# Side chains at the interface of a minibinder and a phage tail protein

Our target is a phage tail protein from a Caulobacteraceae bacterium.

Target sequence: MNLASKILAIKLKEETMSVPEWDAIIGIREMNVEQRLRFAEDAKKWPAVAMVRLLITCAFDPETGKPLFEQAHHDSLLQQPGAVVDRIVTEICRISGLGTAESEAAEKN

Starting minibinder: PEEQFRAFIEYLRNSNLSKEELKEALIDFMGNFGKRAKEYAEDFLKYIDSLNLSDEEFKRRVIDYVSVAQLFYGAYPGFDEEEEEEEEEEEEEQ

Predicted complex (target, then binder):
Amino acid sequence: MNLASKILAIKLKEETMSVPEWDAIIGIREMNVEQRLRFAEDAKKWPAVAMVRLLITCAFDPETGKPLFEQAHHDSLLQQPGAVVDRIVTEICRISGLGTAESEAAEKN
Amino acid sequence: PEEQFRAFIEYLRNSNLSKEELKEALIDFMGNFGKRAKEYAEDFLKYIDSLNLSDEEFKRRVIDYVSVAQLFYGAYPGFDEEEEEEEEEEEEEQ
Repeated sequence: MNLASKILAIKLKEETMSVPEWDAIIGIREMNVEQRLRFAEDAKKWPAVAMVRLLITCAFDPETGKPLFEQAHHDSLLQQPGAVVDRIVTEICRISGLGTAESEAAEKN
Repeated sequence: PEEQFRAFIEYLRNSNLSKEELKEALIDFMGNFGKRAKEYAEDFLKYIDSLNLSDEEFKRRVIDYVSVAQLFYGAYPGFDEEEEEEEEEEEEEQ
């Protein structure tokens, strides 16, 4: 197995989190490169859309491993309590490294 | 606003605040950006408090929260649209 194949086989991080308001434990998954770039663009222009889109792409059912939400749920997710959505989005961003990437960028030359 | 976030993150990193002091600092800081921003911070603190984190882990999660919030408040600080719905009655002037 060559180095590139070894690198590309590395899985995205996954965690579970409890969401008492939904009486559920959900899975959250790290954003891949494409998703991270899209999120960064959307968050500047349309934060609520960016948050809901992140739930659709990165939240999963921990029992099946399949997406928890789909595009058809978009409008319903916009009606969920904002604090709950913000909490989940914050955790997805954390495991995606968005909170810690700045300390690495401060590395001296 | 981005410089305020960076300064606050450095403050948190360089301070030996207790969990209660971290909570107060986050709420006070995020409150500068609106009622919604404060409310979301309070919700997040309640969530991580329930996780039984060590003091060091708790601090790290607060710093991560601020770092993520910077992504939204650099372009859009917590929009306070819902506050205005309670009344627009500035009434009749004369």

Every structure and binding effect here is computed, not measured.

## Helix 3 and the aromatic contacts

We begin with D43E and Y47F, in the binder's helix 3. D43 forms a salt bridge with the target's R87, touches A83 and sits near the like-charged E21. Y47 rests against the target's M17, R87 and E91. Scored against the target, this variant shows a predicted loss in affinity.

E43 keeps only A83, and F47 lets go of M17. Although the binder's Y65 gains a hydrogen bond to the target's D86, the lost bridge and thinner packing may outweigh it. The starting design remains our baseline.

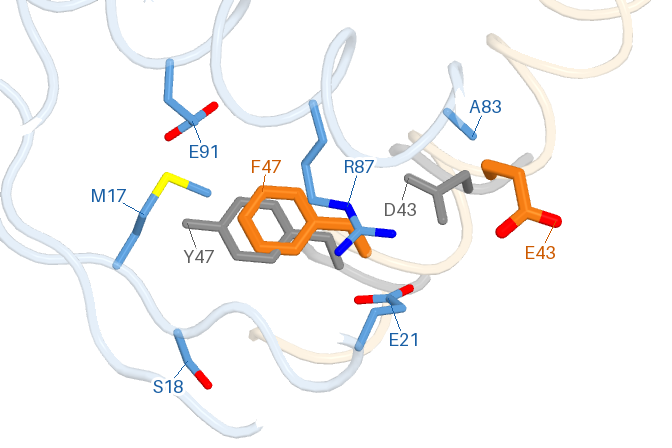
Y47F and D43E near the target's M17, E21, A83, R87 and E91, with old side chains gray, new ones orange and target residues blue. The close-ups each come from a single predicted structure, whose polar contacts are dashed; some don't hold up in repeat predictions, and the text doesn't count them.

Now take N52G and F72L. N52 is a loop residue with no lasting target contact, while F72, in helix 4, nestles among the target's F39, A43, P47, M51 and V89. The pair appears to have no real effect on predicted binding.

L72 reaches only F39 and M51, and the binder's Y76 slips off the target's P47. Perhaps a smaller hydrophobic side chain covers enough of this greasy patch. We keep the baseline.

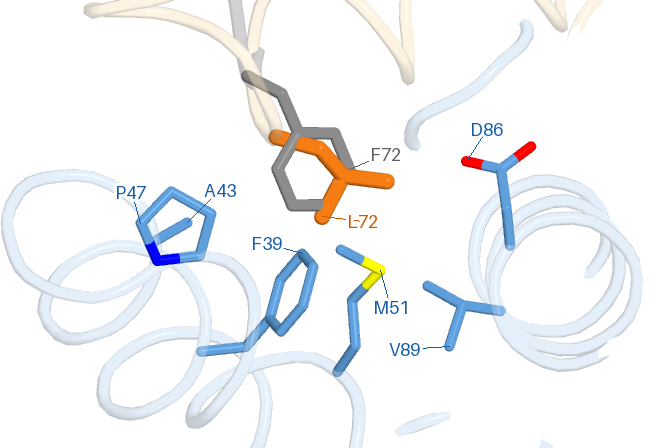
F72L beside the target's F39, A43, P47, M51 and V89.

Next come R61I and Y76L. R61, in helix 4, forms a salt bridge with the target's E91 and lies against R94 despite their shared charge. Y76, in a loop, touches the target's P47. Built from the baseline, this variant is predicted to be much the weaker binder.

No reliable bound arrangement emerges, so we have no new contacts to read. Isoleucine cannot make the salt bridge, but the Y76 edit may contribute too. Neither is kept.

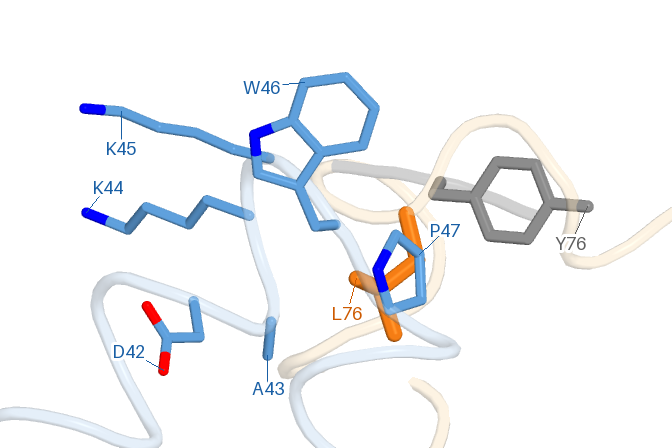
Y76L, laid onto the earlier design's pose, near the target's K44, K45, W46 and P47.

Staying with helix 4, consider Y65T and S67Y. Y65 touches the target's T90, and S67 lies against its G99. The computed affinity, set against the baseline, comes out far behind.

Again the binder's placement is uncertain. Threonine may be too short to reach the target, or tyrosine too bulky so near the loop at G99. We cannot separate the two, and drop both.

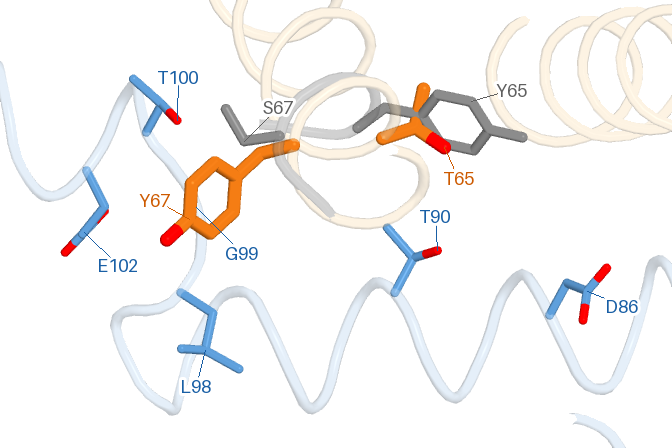
S67Y and Y65T near the target's D86, T90, L98, G99 and T100.

What about I27V and F33Y? Both sit in helix 2, and neither old residue has a regular partner on the target. These edits keep predicted affinity roughly at baseline.

The new residues also stay clear of the target, which probably explains the result. Elsewhere, the binder's D64 gains the target's G99, and F72 loses V89. The baseline stands.

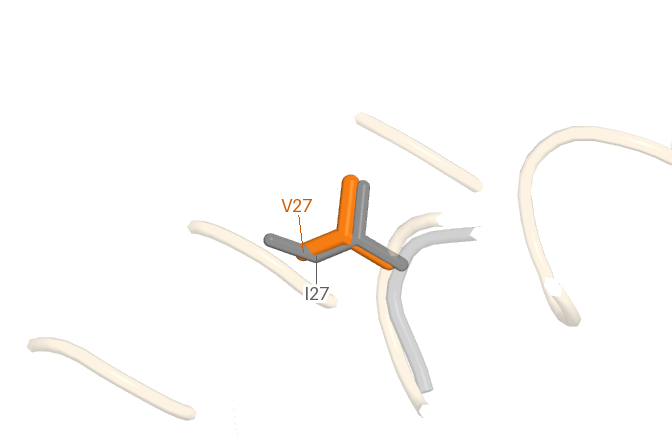
I27V, with no target residue close enough to be drawn.

F72L returns, this time with E82A. F72 occupies the patch around the target's F39 and M51, whereas the binder's E82 is a loop residue off the interface. Scored against the target, the variant shows essentially no change in predicted affinity.

Once more leucine holds just F39 and M51, and A82 finds no partner. The full phenyl ring seems dispensable here, but we have no gain to carry forward.

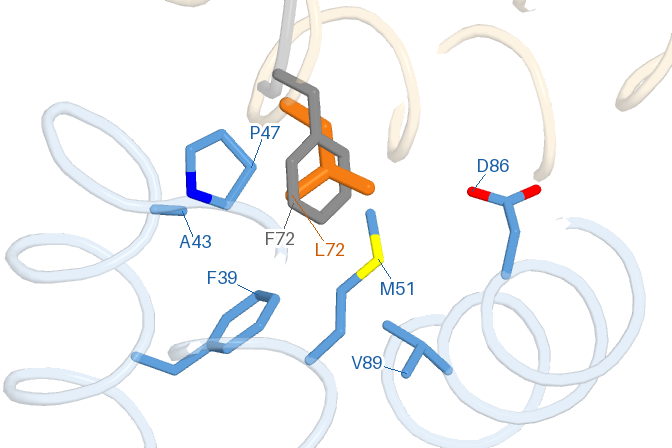
F72L facing the target's F39, A43, P47, M51 and V89.

Now pair F72L with R61T, replacing both the ring in that patch and the arginine that bridges to the target's E91. In the prediction, this combination appears to impair binding severely.

The complex has no trustworthy geometry. Since F72L is tolerated in two other pairings, suspicion falls on R61T: threonine is short and uncharged, a poor partner for a glutamate. We stay with the baseline.

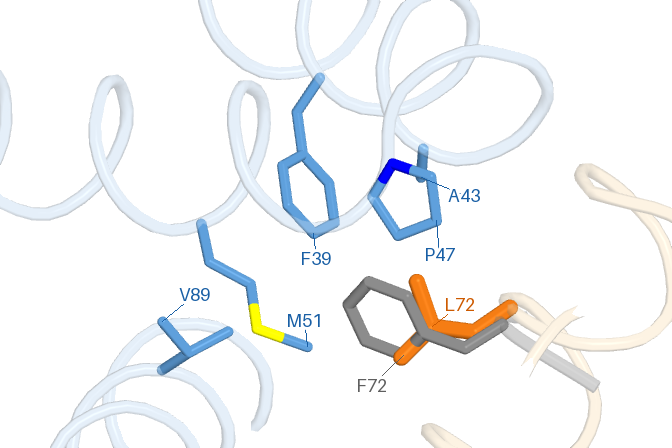
F72L, laid onto the earlier design's pose, among the target's F39, A43, P47, M51 and V89.

## Around the target's D86 to E91

Y47W and R61Q edit two residues that meet the target's E91. Y47 also touches M17 and R87, and R61 touches R94. Toward the target, this variant is expected to be a far weaker binder than the baseline.

We get no dependable docking. Glutamine gives up the positive charge, and tryptophan may crowd the space that tyrosine fills. Either could be responsible, and both are set aside.

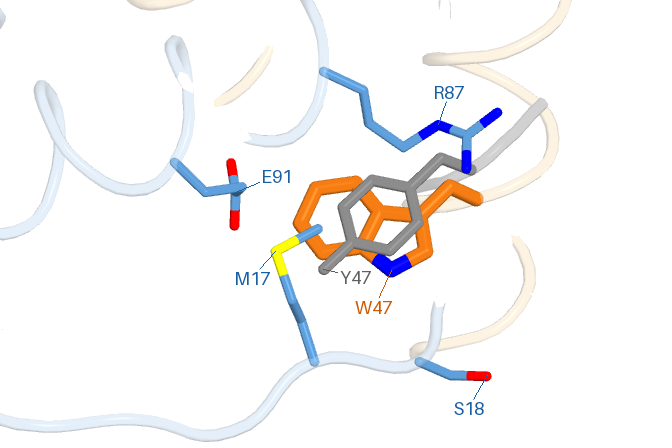
Y47W, laid onto the earlier design's pose, beside the target's M17, S18, R87 and E91.

Y40T and Y47H replace two tyrosines of helix 3. Y40 covers the target's G82, A83 and D86, while Y47 spans M17, R87 and E91. The variant's modelled affinity comes out well behind the baseline.

Its position on the target is unresolved. Small residues like G82 and A83 leave a surface that a broad ring can cover, and shrinking both tyrosines plausibly removes too much packing. The baseline is unchanged.

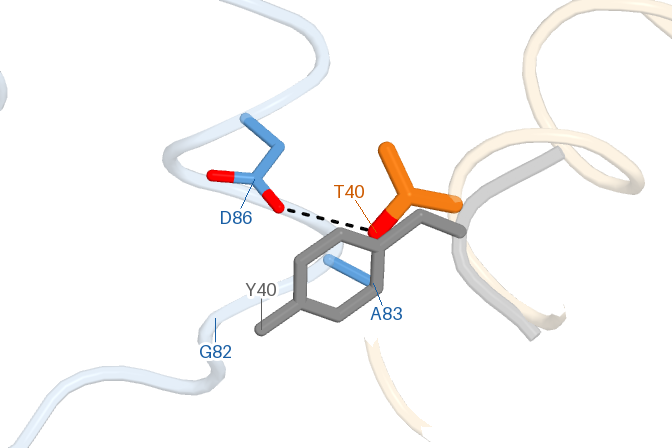
Y40T opposite the target's G82, A83 and D86.

Next are Q4E and F44Y. Q4, in helix 1, makes no sustained target contact, and F44, in helix 3, touches only the target's T90. Relative to the baseline, the pair raises predicted affinity.

Y44 now meets R87, T90 and E91, and hydrogen-bonds to E91. The added hydroxyl seems to suit this polar surface while the ring preserves the packing. E4 stays off the interface, so F44Y is the likelier cause, though it is not tested alone. This variant becomes the baseline.

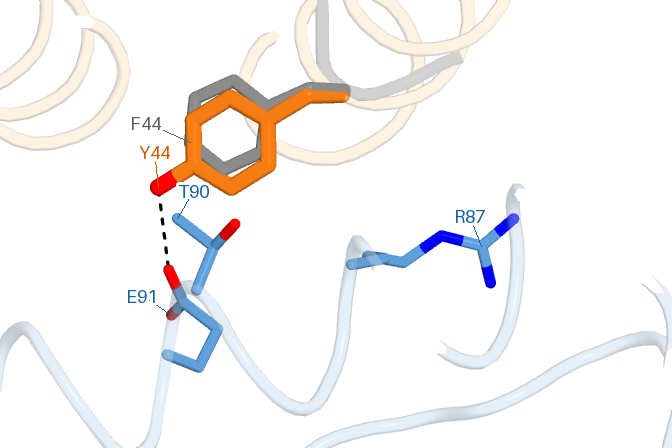
F44Y against the target's R87, T90 and E91.

From there we try R61K and I63Y. R61 has its contacts with the target's E91 and R94, and I63, also in helix 4, just grazes T100. Scored against the target, the variant shows a large predicted loss in affinity.

Yet K61 keeps the salt bridge, and Y63 reaches the target's A101 and E104, with a hydrogen bond to the latter. Lysine does lose the packing against R94, which may suit arginine's flat guanidinium group better, but the contacts hardly explain so large a drop. Neither edit stays.

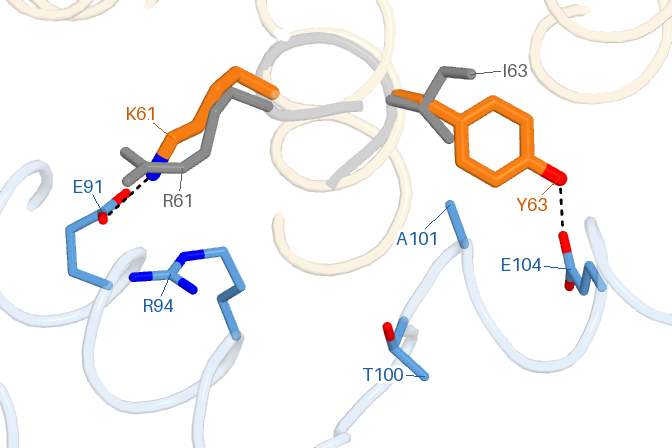
R61K and I63Y near the target's E91, R94, T100, A101 and E104.

Now R6K and Y65K. R6 sits in helix 1 without a target partner. In this baseline, Y65 hydrogen-bonds to the target's D86 and touches T90. Together the edits appear to improve predicted binding.

K65 makes a salt bridge with D86 and a hydrogen bond to T90, while the binder's Y44 loses its contact with R87. A long, positive side chain facing an aspartate is the plausible gain, since K6 remains off the interface. We carry both edits forward.

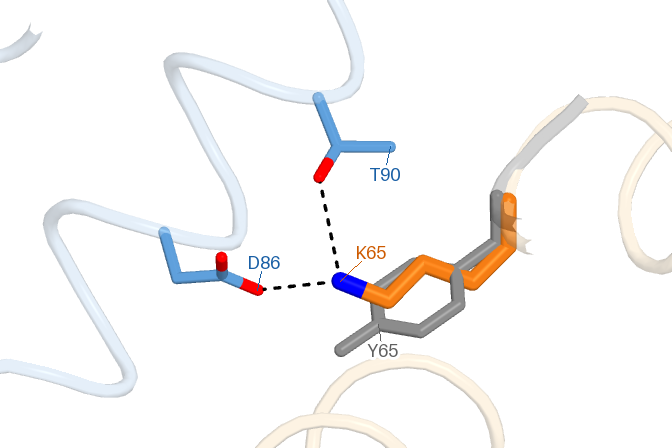
Y65K beside the target's D86 and T90.

## Helix 4 and the target's R94 to E104

Consider L71Q and F79L. L71, in helix 4, leans on the target's L98, and the loop residue F79 touches its P47. Built from the baseline, this variant is predicted to be neither stronger nor weaker.

The binder shifts on the target. Q71 touches both F39 and L98, L79 loses contact, and the binder's S67 gains a hydrogen bond to the backbone of L98. Gains and losses may simply cancel, and the baseline holds.

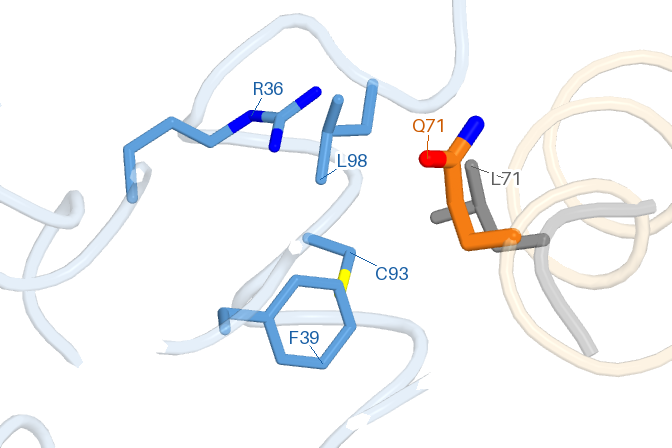
L71Q near the target's R36, F39, C93 and L98.

V68I and Q70K both lie in helix 4. V68 sits against the target's T90 and C93, while Q70 has no consistent contact. The computed affinity, set against the baseline, comes out ahead.

I68 keeps both partners and adds R94 and L98, as the binder repositions and its D64 leaves R94. One extra carbon probably fills this largely nonpolar space better. K70 finds no partner, though we cannot exclude a contribution from it. This is our new baseline.

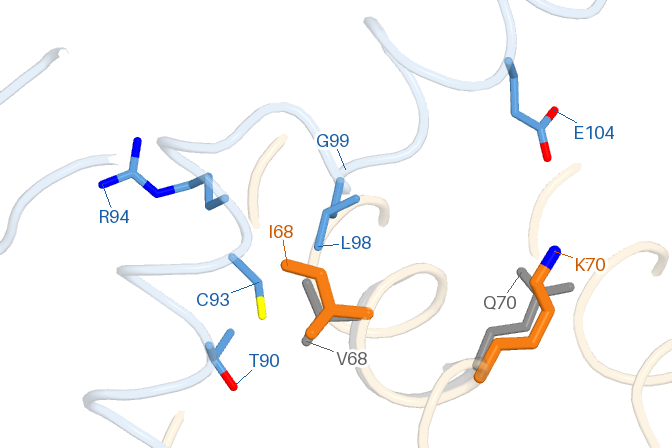
V68I and Q70K near the target's T90, C93, R94, L98, G99 and E104.

Next, R61A comes with E81T. R61 still engages the target's E91 and R94, and the binder's E81 is a loop residue with no steady partner. These edits lower predicted affinity from the baseline.

Neither new residue holds on to the target. The binder shifts, and its R13 loses a salt bridge with the target's E104. With position 81 off the interface, losing arginine 61 is the likely cause, so we keep the baseline.

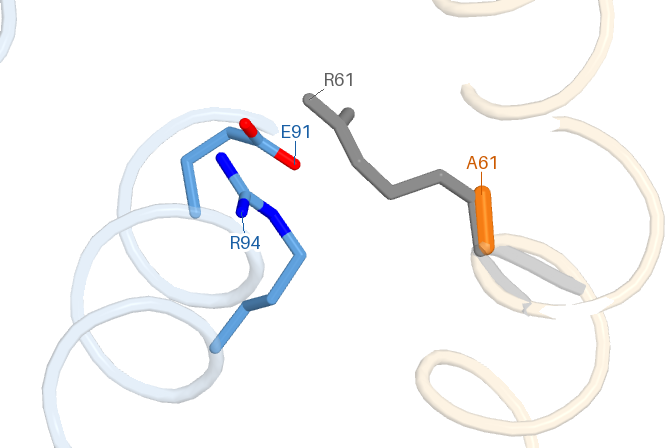
R61A opposite the target's E91 and R94.

Now R13K and E90L. R13, in helix 1, makes that bridge to the target's E104, while the binder's E90, in helix 5, lies off the interface. Scored against the target, the variant shows no appreciable change in predicted affinity.

K13 preserves the bridge and L90 finds no partner, suggesting that either positive side chain serves at position 13. The baseline stays.

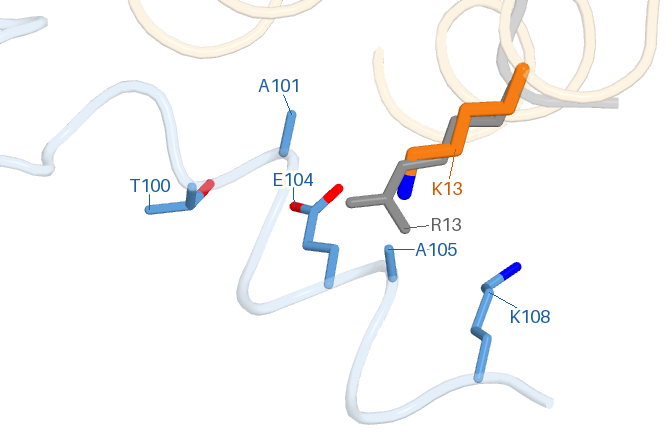
R13K near the target's T100, A101, E104, A105 and K108.

## What this target asks of a binder

The best design carries Q4E, R6K, F44Y, Y65K, V68I and Q70K. It is predicted to bind far better than the start, with a confidently modelled interface.

Final minibinder: PEEEFKAFIEYLRNSNLSKEELKEALIDFMGNFGKRAKEYAEDYLKYIDSLNLSDEEFKRRVIDKVSIAKLFYGAYPGFDEEEEEEEEEEEEEQ

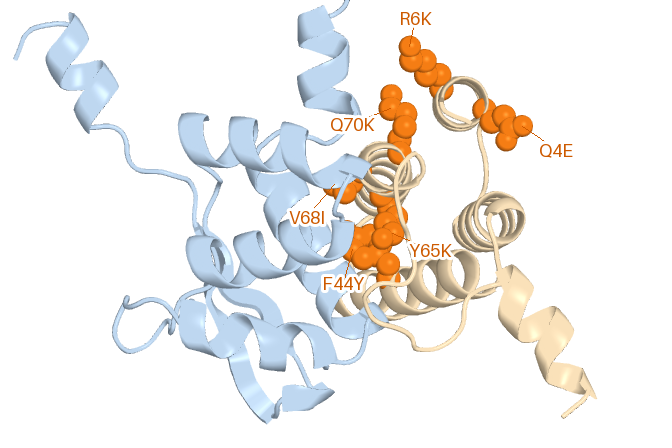
The final complex, with the target pale blue, the binder pale orange and side chains that differ from the start as orange spheres.

The predictions favor a binder whose helices 3 and 4 grip the target helix running from G82 to R94. On the binder, they favor tyrosines at 40 and 47 for broad packing, and at 44 for a hydrogen bond to the target's E91. They also favor matched charges: D43 opposite the target's R87, K65 opposite D86, and R61 opposite E91. Every variant that replaces R61 fares worse, even with lysine, although each carries a second edit.

For nonpolar packing, the predictions favor isoleucine at 68, against the target's C93 and L98, and accept phenylalanine or leucine at 72, against F39 and M51. Position 13 takes arginine or lysine opposite the target's E104, and 71 tolerates glutamine in the pairing tried.

Beyond keeping R61, the predictions argue against shrinking the helix 3 tyrosines, giving up the salt bridge at 43, or putting bulky rings at 63 and 67 near the target's G99 and T100. Each of those cautions rests on paired edits, so the individual culprit remains an inference.